Editing a nanobody against a Kaistella T9SS type A sorting domain-containing protein

The target, a T9SS type A sorting domain-containing protein from Kaistella, possibly a single domain of it: MALDNIKVYENVLATQNATKSTLKFYPNPVKDILTISDVKEISSYTIFDISGKKVLSNSAKTSKLELNVSQLKPGMYVVKANSDGVLKTFKFIKK

The starting nanobody, numbered sequentially rather than by an antibody scheme: EVQLVESGGGLVQAGGSLRLSCVASGITFSDDLIAWYRQPPGNERDWVATILGDFIAYADSVKGRFTVSRDNAKNTLYLQMNSLEPEDTATYYCWDLFNSIWGQGTLVTVSS

Predicted complex (target, then binder):
Amino acid sequence: MALDNIKVYENVLATQNATKSTLKFYPNPVKDILTISDVKEISSYTIFDISGKKVLSNSAKTSKLELNVSQLKPGMYVVKANSDGVLKTFKFIKK
Amino acid sequence: EVQLVESGGGLVQAGGSLRLSCVASGITFSDDLIAWYRQPPGNERDWVATILGDFIAYADSVKGRFTVSRDNAKNTLYLQMNSLEPEDTATYYCWDLFNSIWGQGTLVTVSS
Repeated sequence: MALDNIKVYENVLATQNATKSTLKFYPNPVKDILTISDVKEISSYTIFDISGKKVLSNSAKTSKLELNVSQLKPGMYVVKANSDGVLKTFKFIKK
Repeated sequence: EVQLVESGGGLVQAGGSLRLSCVASGITFSDDLIAWYRQPPGNERDWVATILGDFIAYADSVKGRFTVSRDNAKNTLYLQMNSLEPEDTATYYCWDLFNSIWGQGTLVTVSS
């Protein structure tokens, strides 16, 4: 079990809860290209399948990211994106 | 502090049933990806089931025998295990993707 500073931990949770509304992603469902945009720069992203396996991951340096997901199997996926030091999470459907 | 605590494990005869619980503190299960894994003795952890919002998926080996459910008021995830087989013997873990944390596990032993 990692020991975290209680103040840091609380800030991370509050930040995640407060910030989901500024990130946009489309289309959903998606066939080939998933666009992810935010008001701030996206520095990294990771896509997970429903078993929690990382299926795509990379660094980035842009406020509008276009991801080729054409090779993913149809299904539901979760994205964790780091935007301006804030970790933002959403789900999308691959068709 | 974020914690996941599993309970409900025990010794059961083949054909029997058990219900496991995973109680979360310091987080909510709302749109988070929460999963059940199991680790058979001497083996790696295997994925068992996932809940993500209203979406639920199962590993083929447990489909039709195991059911995942959630009680948001109690911040608790359940795994109902029916028609248990000796091959289901394992330590069962609850896992939270968004916070990247595991519970400590609960041991299930299924005897012939």

Every structure and outcome here is computed, and none comes from measurement.

Step 1. We begin with Ala57→Trp + Trp95→Asn + Ser100→Trp, and predicted binding is weaker than for the starting nanobody, which remains our template, the best design so far. In the template, Trp95 of CDR3 lies against target Gly52, while Ala57 of CDR2 and Ser100 of CDR3 just brush target Ile50 and Lys80, respectively. The variant cannot be placed reliably. Glycine leaves backbone exposed for a broad ring to cover, so losing Trp95 is one plausible cost.

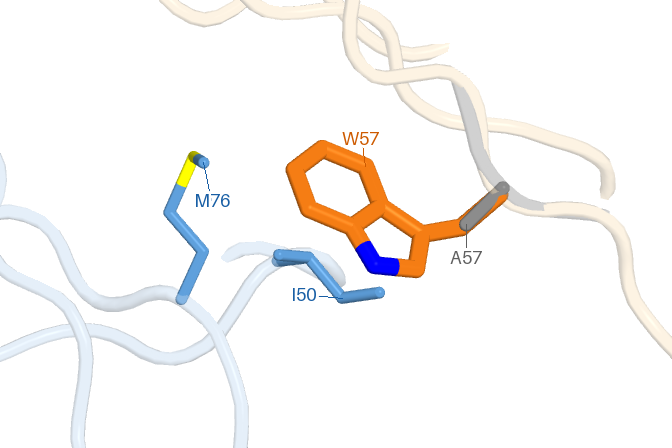
Ala57→Trp, overlaid on the template's pose, with the old side chain gray, the new one orange, and target Ile50 and Met76 blue. Throughout, dashed lines are the polar contacts of just the one model drawn; some don't hold up in repeat predictions, and the text doesn't count them.

Step 2. With Thr28→Ile + Phe98→Tyr + Ser100→Glu, predicted binding is stronger, and this becomes the template. The pose shifts, and Glu100 forms salt bridges with target Lys54 and Lys80, where serine hardly reached. In the same loop, Tyr98 keeps the backbone hydrogen bond to target Lys80 and the packing against Thr89, but leaves Val78. Position 28 in CDR1 has no lasting contact either way. Pairing an acid with the lysines is the likeliest benefit, though no edit is tested alone.

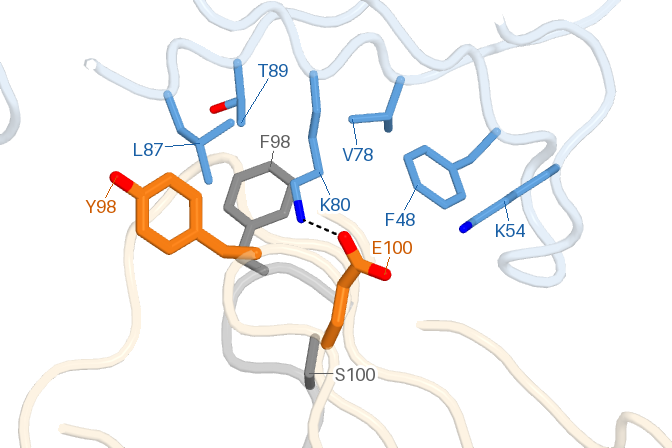
Phe98→Tyr + Ser100→Glu beside target Lys54, Val78, Lys80 and Thr89.

Step 3. Trp95→Thr + Glu100→Tyr makes predicted binding much weaker, and no dependable pose emerges. Threonine is too small to reproduce the ring's cover over target Gly52, and neutral tyrosine cannot form salt bridges with target Lys54 and Lys80. Either loss in CDR3 could account for the result.

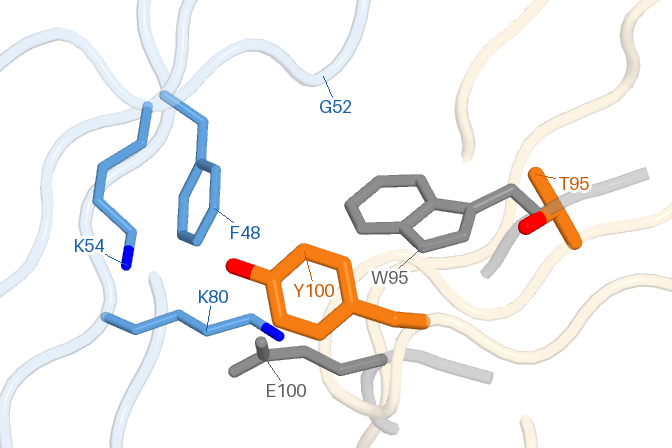
Trp95→Thr + Glu100→Tyr with target Phe48, Gly52, Lys54 and Lys80.

Step 4. In CDR1 we try Asp31→Thr + Leu33→Arg, and predicted binding weakens. Leu33 rests against target Ile50 in the template. Asp31 paired with target Lys91 at the start, but now has no steady partner. The variant's placement is uncertain, so we can only infer that a charged arginine is a poor substitute for leucine beside a hydrophobic isoleucine.

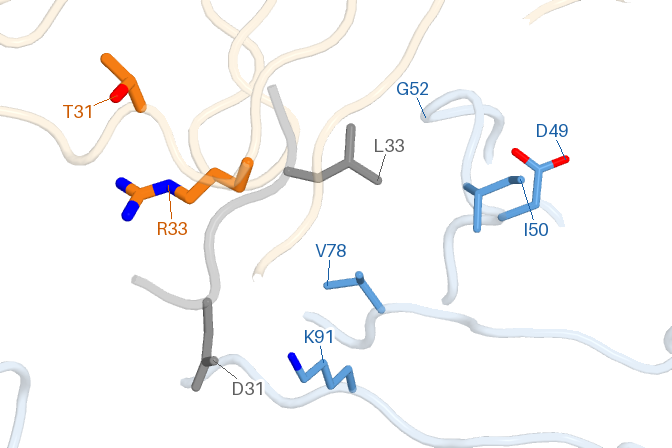
Asp31→Thr + Leu33→Arg, overlaid on the template's pose, near target Asp49, Ile50 and Lys91.

Step 5. For Leu52→Phe + Tyr98→Asn + Glu100→Asp, predicted binding is far weaker. The template's Leu52, in CDR2, sits against target Met76 and Lys91, and no trustworthy pose shows how phenylalanine would fit here. Asparagine removes the ring that lay on target Thr89. Aspartate keeps the charge at 100 but is one carbon shorter, so it may reach target Lys54 and Lys80 less easily.

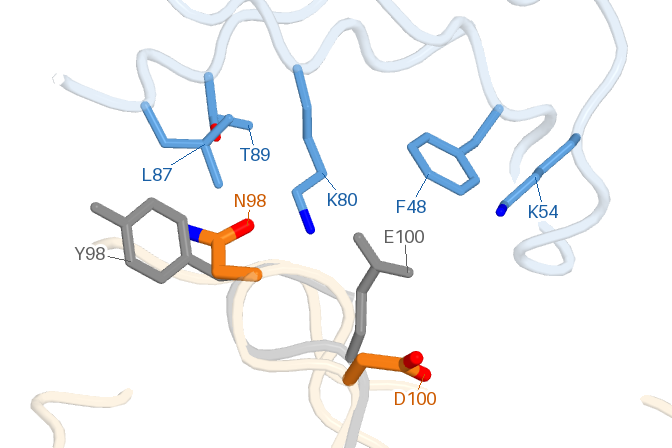
Tyr98→Asn + Glu100→Asp near target Lys54, Lys80, Leu87 and Thr89.

Step 6. Asp31→Glu + Leu52→Asp + Glu100→Asn gives much weaker predicted binding, without a reliable pose. Asp31 has no steady contact to lose. Asp52, however, puts a short, charged group where leucine met target Met76 and Lys91, and Asn100 removes the charge that paired with target Lys54 and Lys80. Hydrophobic packing and charge pairing may both suffer.

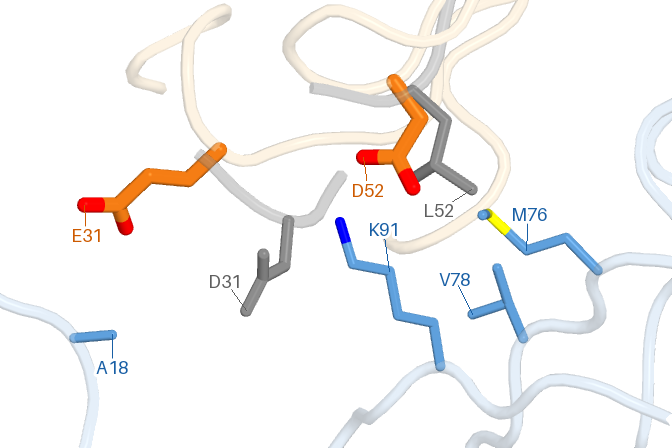
Asp31→Glu + Leu52→Asp, overlaid on the template's pose, with target Met76, Val78 and Lys91.

Step 7. Next comes Thr50→Lys + Leu97→Ile, and predicted binding is far weaker. The template's Thr50, in CDR2, touches target Ile50 and hydrogen-bonds to its backbone. Leu97, in CDR3, nestles among target Phe48, Val78 and Lys80, with a backbone hydrogen bond to that lysine. The variant has no convincing placement. A long lysine probably cannot copy threonine's close fit, and isoleucine, branching nearer the backbone, may fill leucine's space poorly.

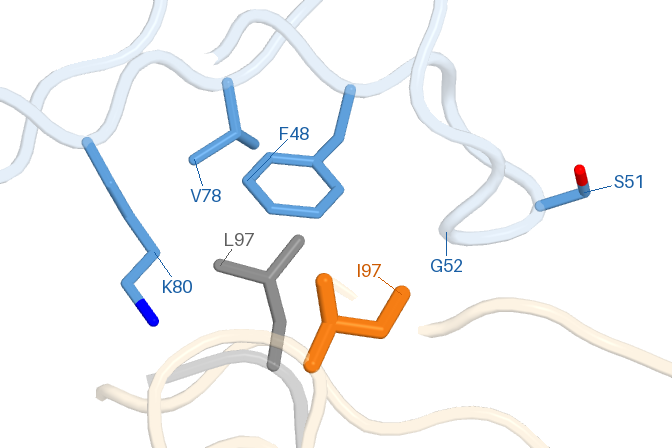
Leu97→Ile, overlaid on the template's pose, among target Phe48, Val78 and Lys80.

Step 8. With Asp31→Glu + Leu52→Glu, predicted binding is again much weaker, and the pose is unresolved. Glu100 is intact this time, so acidic replacements at these positions are costly even without its loss. Since Asp31 has no steady contact, suspicion falls on position 52. Target Lys91 might seem to invite an acid, but its hydrocarbon stem and nearby Met76 probably suit leucine better.

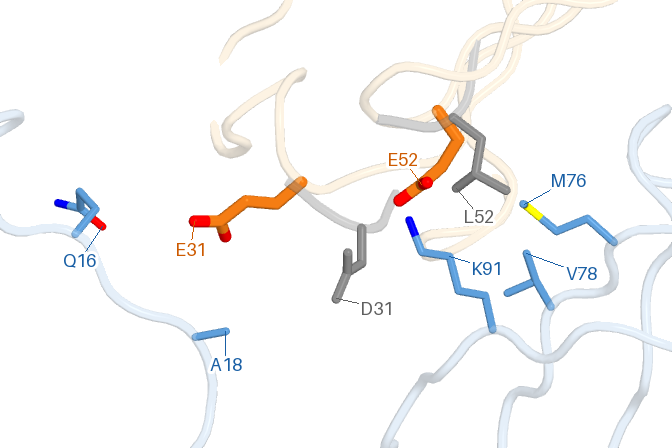
Asp31→Glu + Leu52→Glu, overlaid on the template's pose, beside target Met76, Val78 and Lys91.

Step 9. Leu52→Phe + Leu97→Pro + Tyr98→Arg weakens predicted binding. In a shifted pose, Phe52 keeps target Lys91 and trades Met76 for Val78 and Thr89. Pro97 touches target Phe48 and Gly52, but loses Val78 and the backbone hydrogen bond to Lys80. Arg98 keeps its own backbone bond to that lysine and leans on it instead of Thr89. Although Leu33 gains target Val78, Trp95 leaves target Gly52 and Glu100 loses its bridge to Lys80, suggesting that disruption across CDR3 outweighs the new packing.

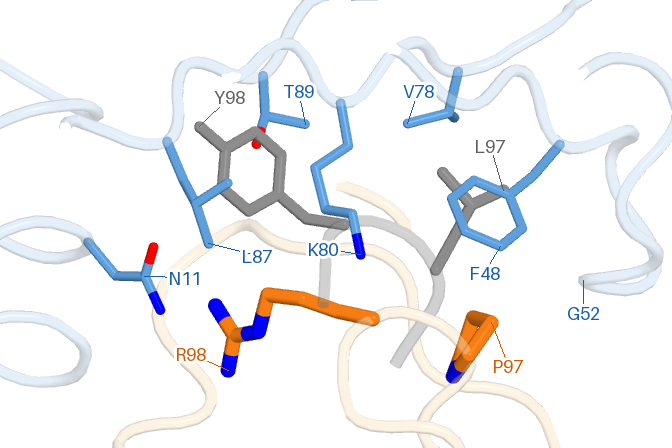
Leu97→Pro + Tyr98→Arg with target Phe48, Gly52, Val78, Lys80 and Thr89.

Step 10. Back in CDR1, Ser30→Lys + Asp32→Asn strengthens predicted binding, and both edits join the template. Neither position holds a steady contact with the target before or after. The loop's net charge becomes more positive and the pose shifts, but the contacts do not explain the gain.

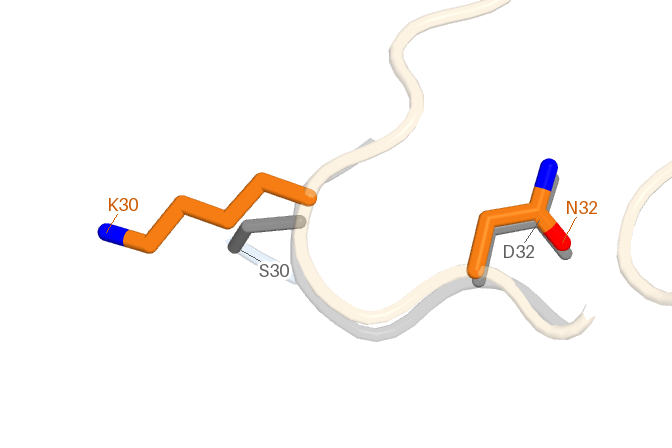
Ser30→Lys + Asp32→Asn, with the old binder overlaid on the new pose and no target residue near enough to draw.

Step 11. After Asp31→His + Gly53→Ser + Ala57→Tyr, predicted binding is far weaker. Neither Asp31 nor CDR2's Gly53 steadily touches the target in the template, and Ala57 only grazes target Ile50. With no reliable pose for the variant, the contacts offer no explanation. Glycine may permit a loop shape that serine resists, or the lost negative charge may matter.

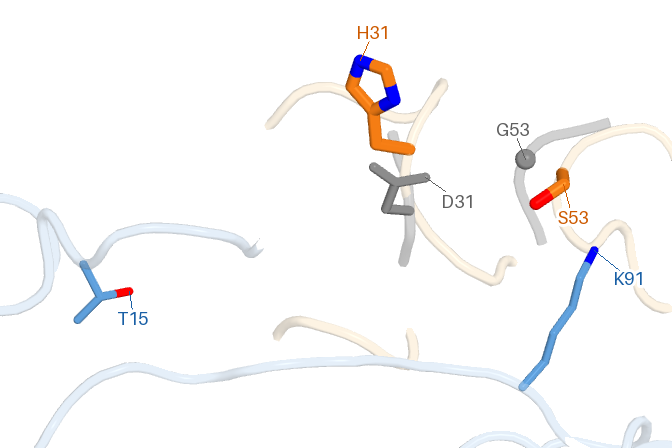
Asp31→His + Gly53→Ser with target Thr15 and Lys91.

Step 12. Phe55→Tyr + Ala57→Tyr + Asn99→Tyr makes predicted binding much stronger and becomes the template. In CDR2, Phe55 lay against target Ile50 and Met76; Tyr55 now meets Met76 and Lys91, while Tyr57 covers Ile50. Position 99 in CDR3 still has no steady contact. As the pose shifts, Asp31 regains its salt bridge with target Lys91 and Leu33 reaches target Gly52. Fuller cover of the hydrophobic surface plausibly helps, although credit belongs to the set. Tyr57 also appeared in step 11, so its accompanying edits evidently matter.

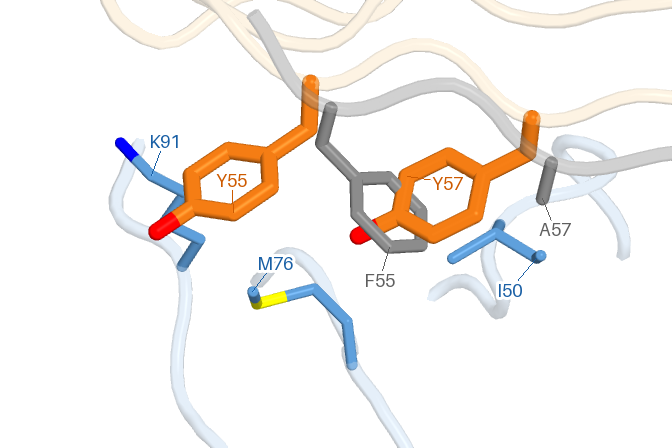
Phe55→Tyr + Ala57→Tyr beside target Ile50, Met76 and Lys91.

Step 13. Now we try Ile28→Tyr + Asp31→Ser + Tyr57→Val, and predicted binding is far weaker. The template's Asp31 has a backbone hydrogen bond to target Thr89 as well as the bridge to Lys91, and serine keeps neither. Val57 still touches target Ile50, with a smaller side chain, while position 28 remains without a steady partner. The pose moves, separating Leu33 from target Gly52 and Leu52 from target Val78. Lost charge pairing and thinner packing may both contribute.

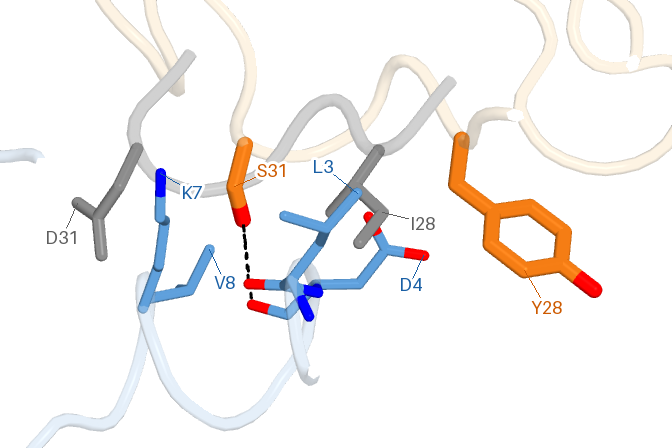
Ile28→Tyr + Asp31→Ser, with the old binder overlaid on the new pose, near target Leu3, Asp4, Lys7 and Val8.

Step 14. Phe29→Ile + Asp31→Asn + Ile34→Thr, all in CDR1, yields weaker predicted binding. Asparagine resembles aspartate without the charge, and it gives up target Thr89 and Lys91 to rest against Gln16. The pose shifts and Leu33 again loses target Gly52. This supports a role for the acid, though positions 29 and 34, without steady target contacts in either design, could matter by shaping the loop.

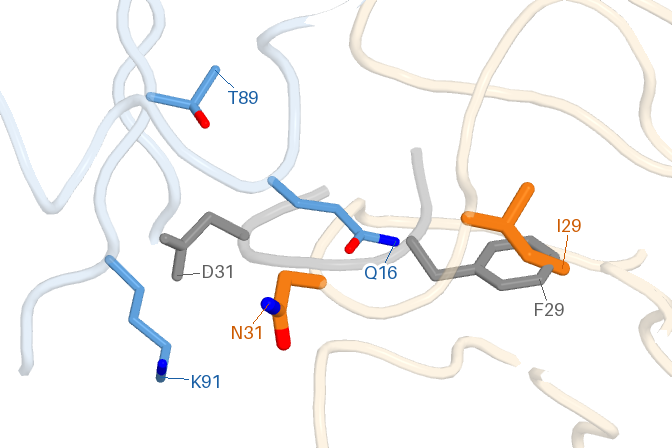
Phe29→Ile + Asp31→Asn with target Gln16, Thr89 and Lys91.

Step 15. With Leu33→Gln + Tyr55→Val, predicted binding is much weaker, and the binder cannot be placed with confidence. Glutamine brings a polar amide where leucine lay against target Ile50 and Gly52. Valine lacks the reach of the ring that spanned target Met76 and Lys91. Both edits plausibly erode nonpolar packing.

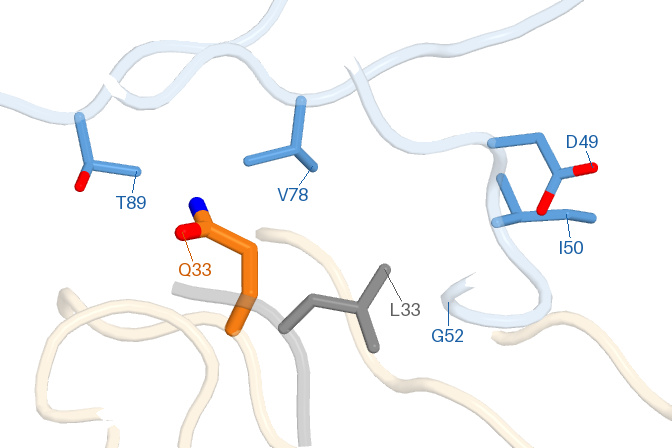
Leu33→Gln near target Asp49, Ile50, Gly52 and Val78.

Step 16. Asp31→Glu + Leu97→Phe + Tyr98→Trp leaves predicted binding far weaker, so the template stands. Each edit enlarges an engaged side chain: Asp31 pairs with target Lys91, and Leu97 fits among target Phe48, Val78 and Lys80. Tyr98, besides its backbone bond to Lys80, lies against target Leu87 and Thr89 and hydrogen-bonds to the Leu87 backbone. No dependable pose emerges, but crowding is a reasonable inference.

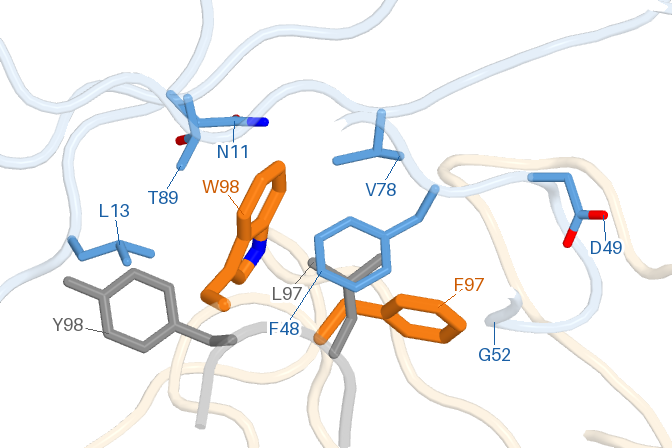
Leu97→Phe + Tyr98→Trp with target Phe48, Gly52, Val78 and Thr89.

The best design overall is the template from step 12, with much stronger predicted binding than the start and a confidently modelled interface. It carries Thr28→Ile + Ser30→Lys + Asp32→Asn + Phe55→Tyr + Ala57→Tyr + Phe98→Tyr + Asn99→Tyr + Ser100→Glu.

Its sequence is: EVQLVESGGGLVQAGGSLRLSCVASGIIFKDNLIAWYRQPPGNERDWVATILGDYIYYADSVKGRFTVSRDNAKNTLYLQMNSLEPEDTATYYCWDLYYEIWGQGTLVTVSS

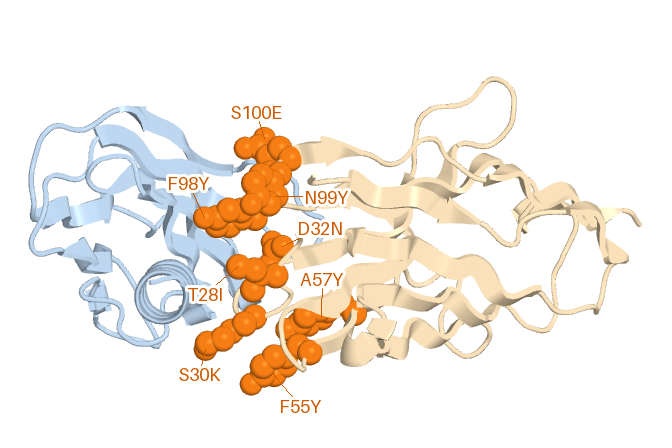
The whole final complex, with the target pale blue, the binder pale orange and side chains that differ from the start as orange spheres.

So what does this target want? The predictions favor close cover of its hydrophobic surface, with acids placed to meet its lysines. Around the target loop from Ile50 to Gly52, that means nonpolar or aromatic packing from binder Leu33, Tyr57, Trp95 and framework Trp47, while binder Thr50 and framework Tyr37 hydrogen-bond to the loop's backbone.

Along the target's strands, they favor leucine at binder position 97 against Phe48 and Val78, leucine at 52 against Val78 and Lys91, tyrosine at 55 against Met76, and tyrosine at 98 against Thr89 and nearby Leu87. The binder backbone at 97 and 98 holds target Lys80. Asp31 supplies the charge for target Lys91, and Glu100 for target Lys54 and Lys80.

Predicted binding is weaker in variants that neutralize those acids or change their length, put polar or charged side chains at 33 or 52, shrink the contacting aromatic rings, or reshape Leu97. Because the edits always come in groups, these preferences are inferred from combinations, and even a chemically similar substitution deserves its own test.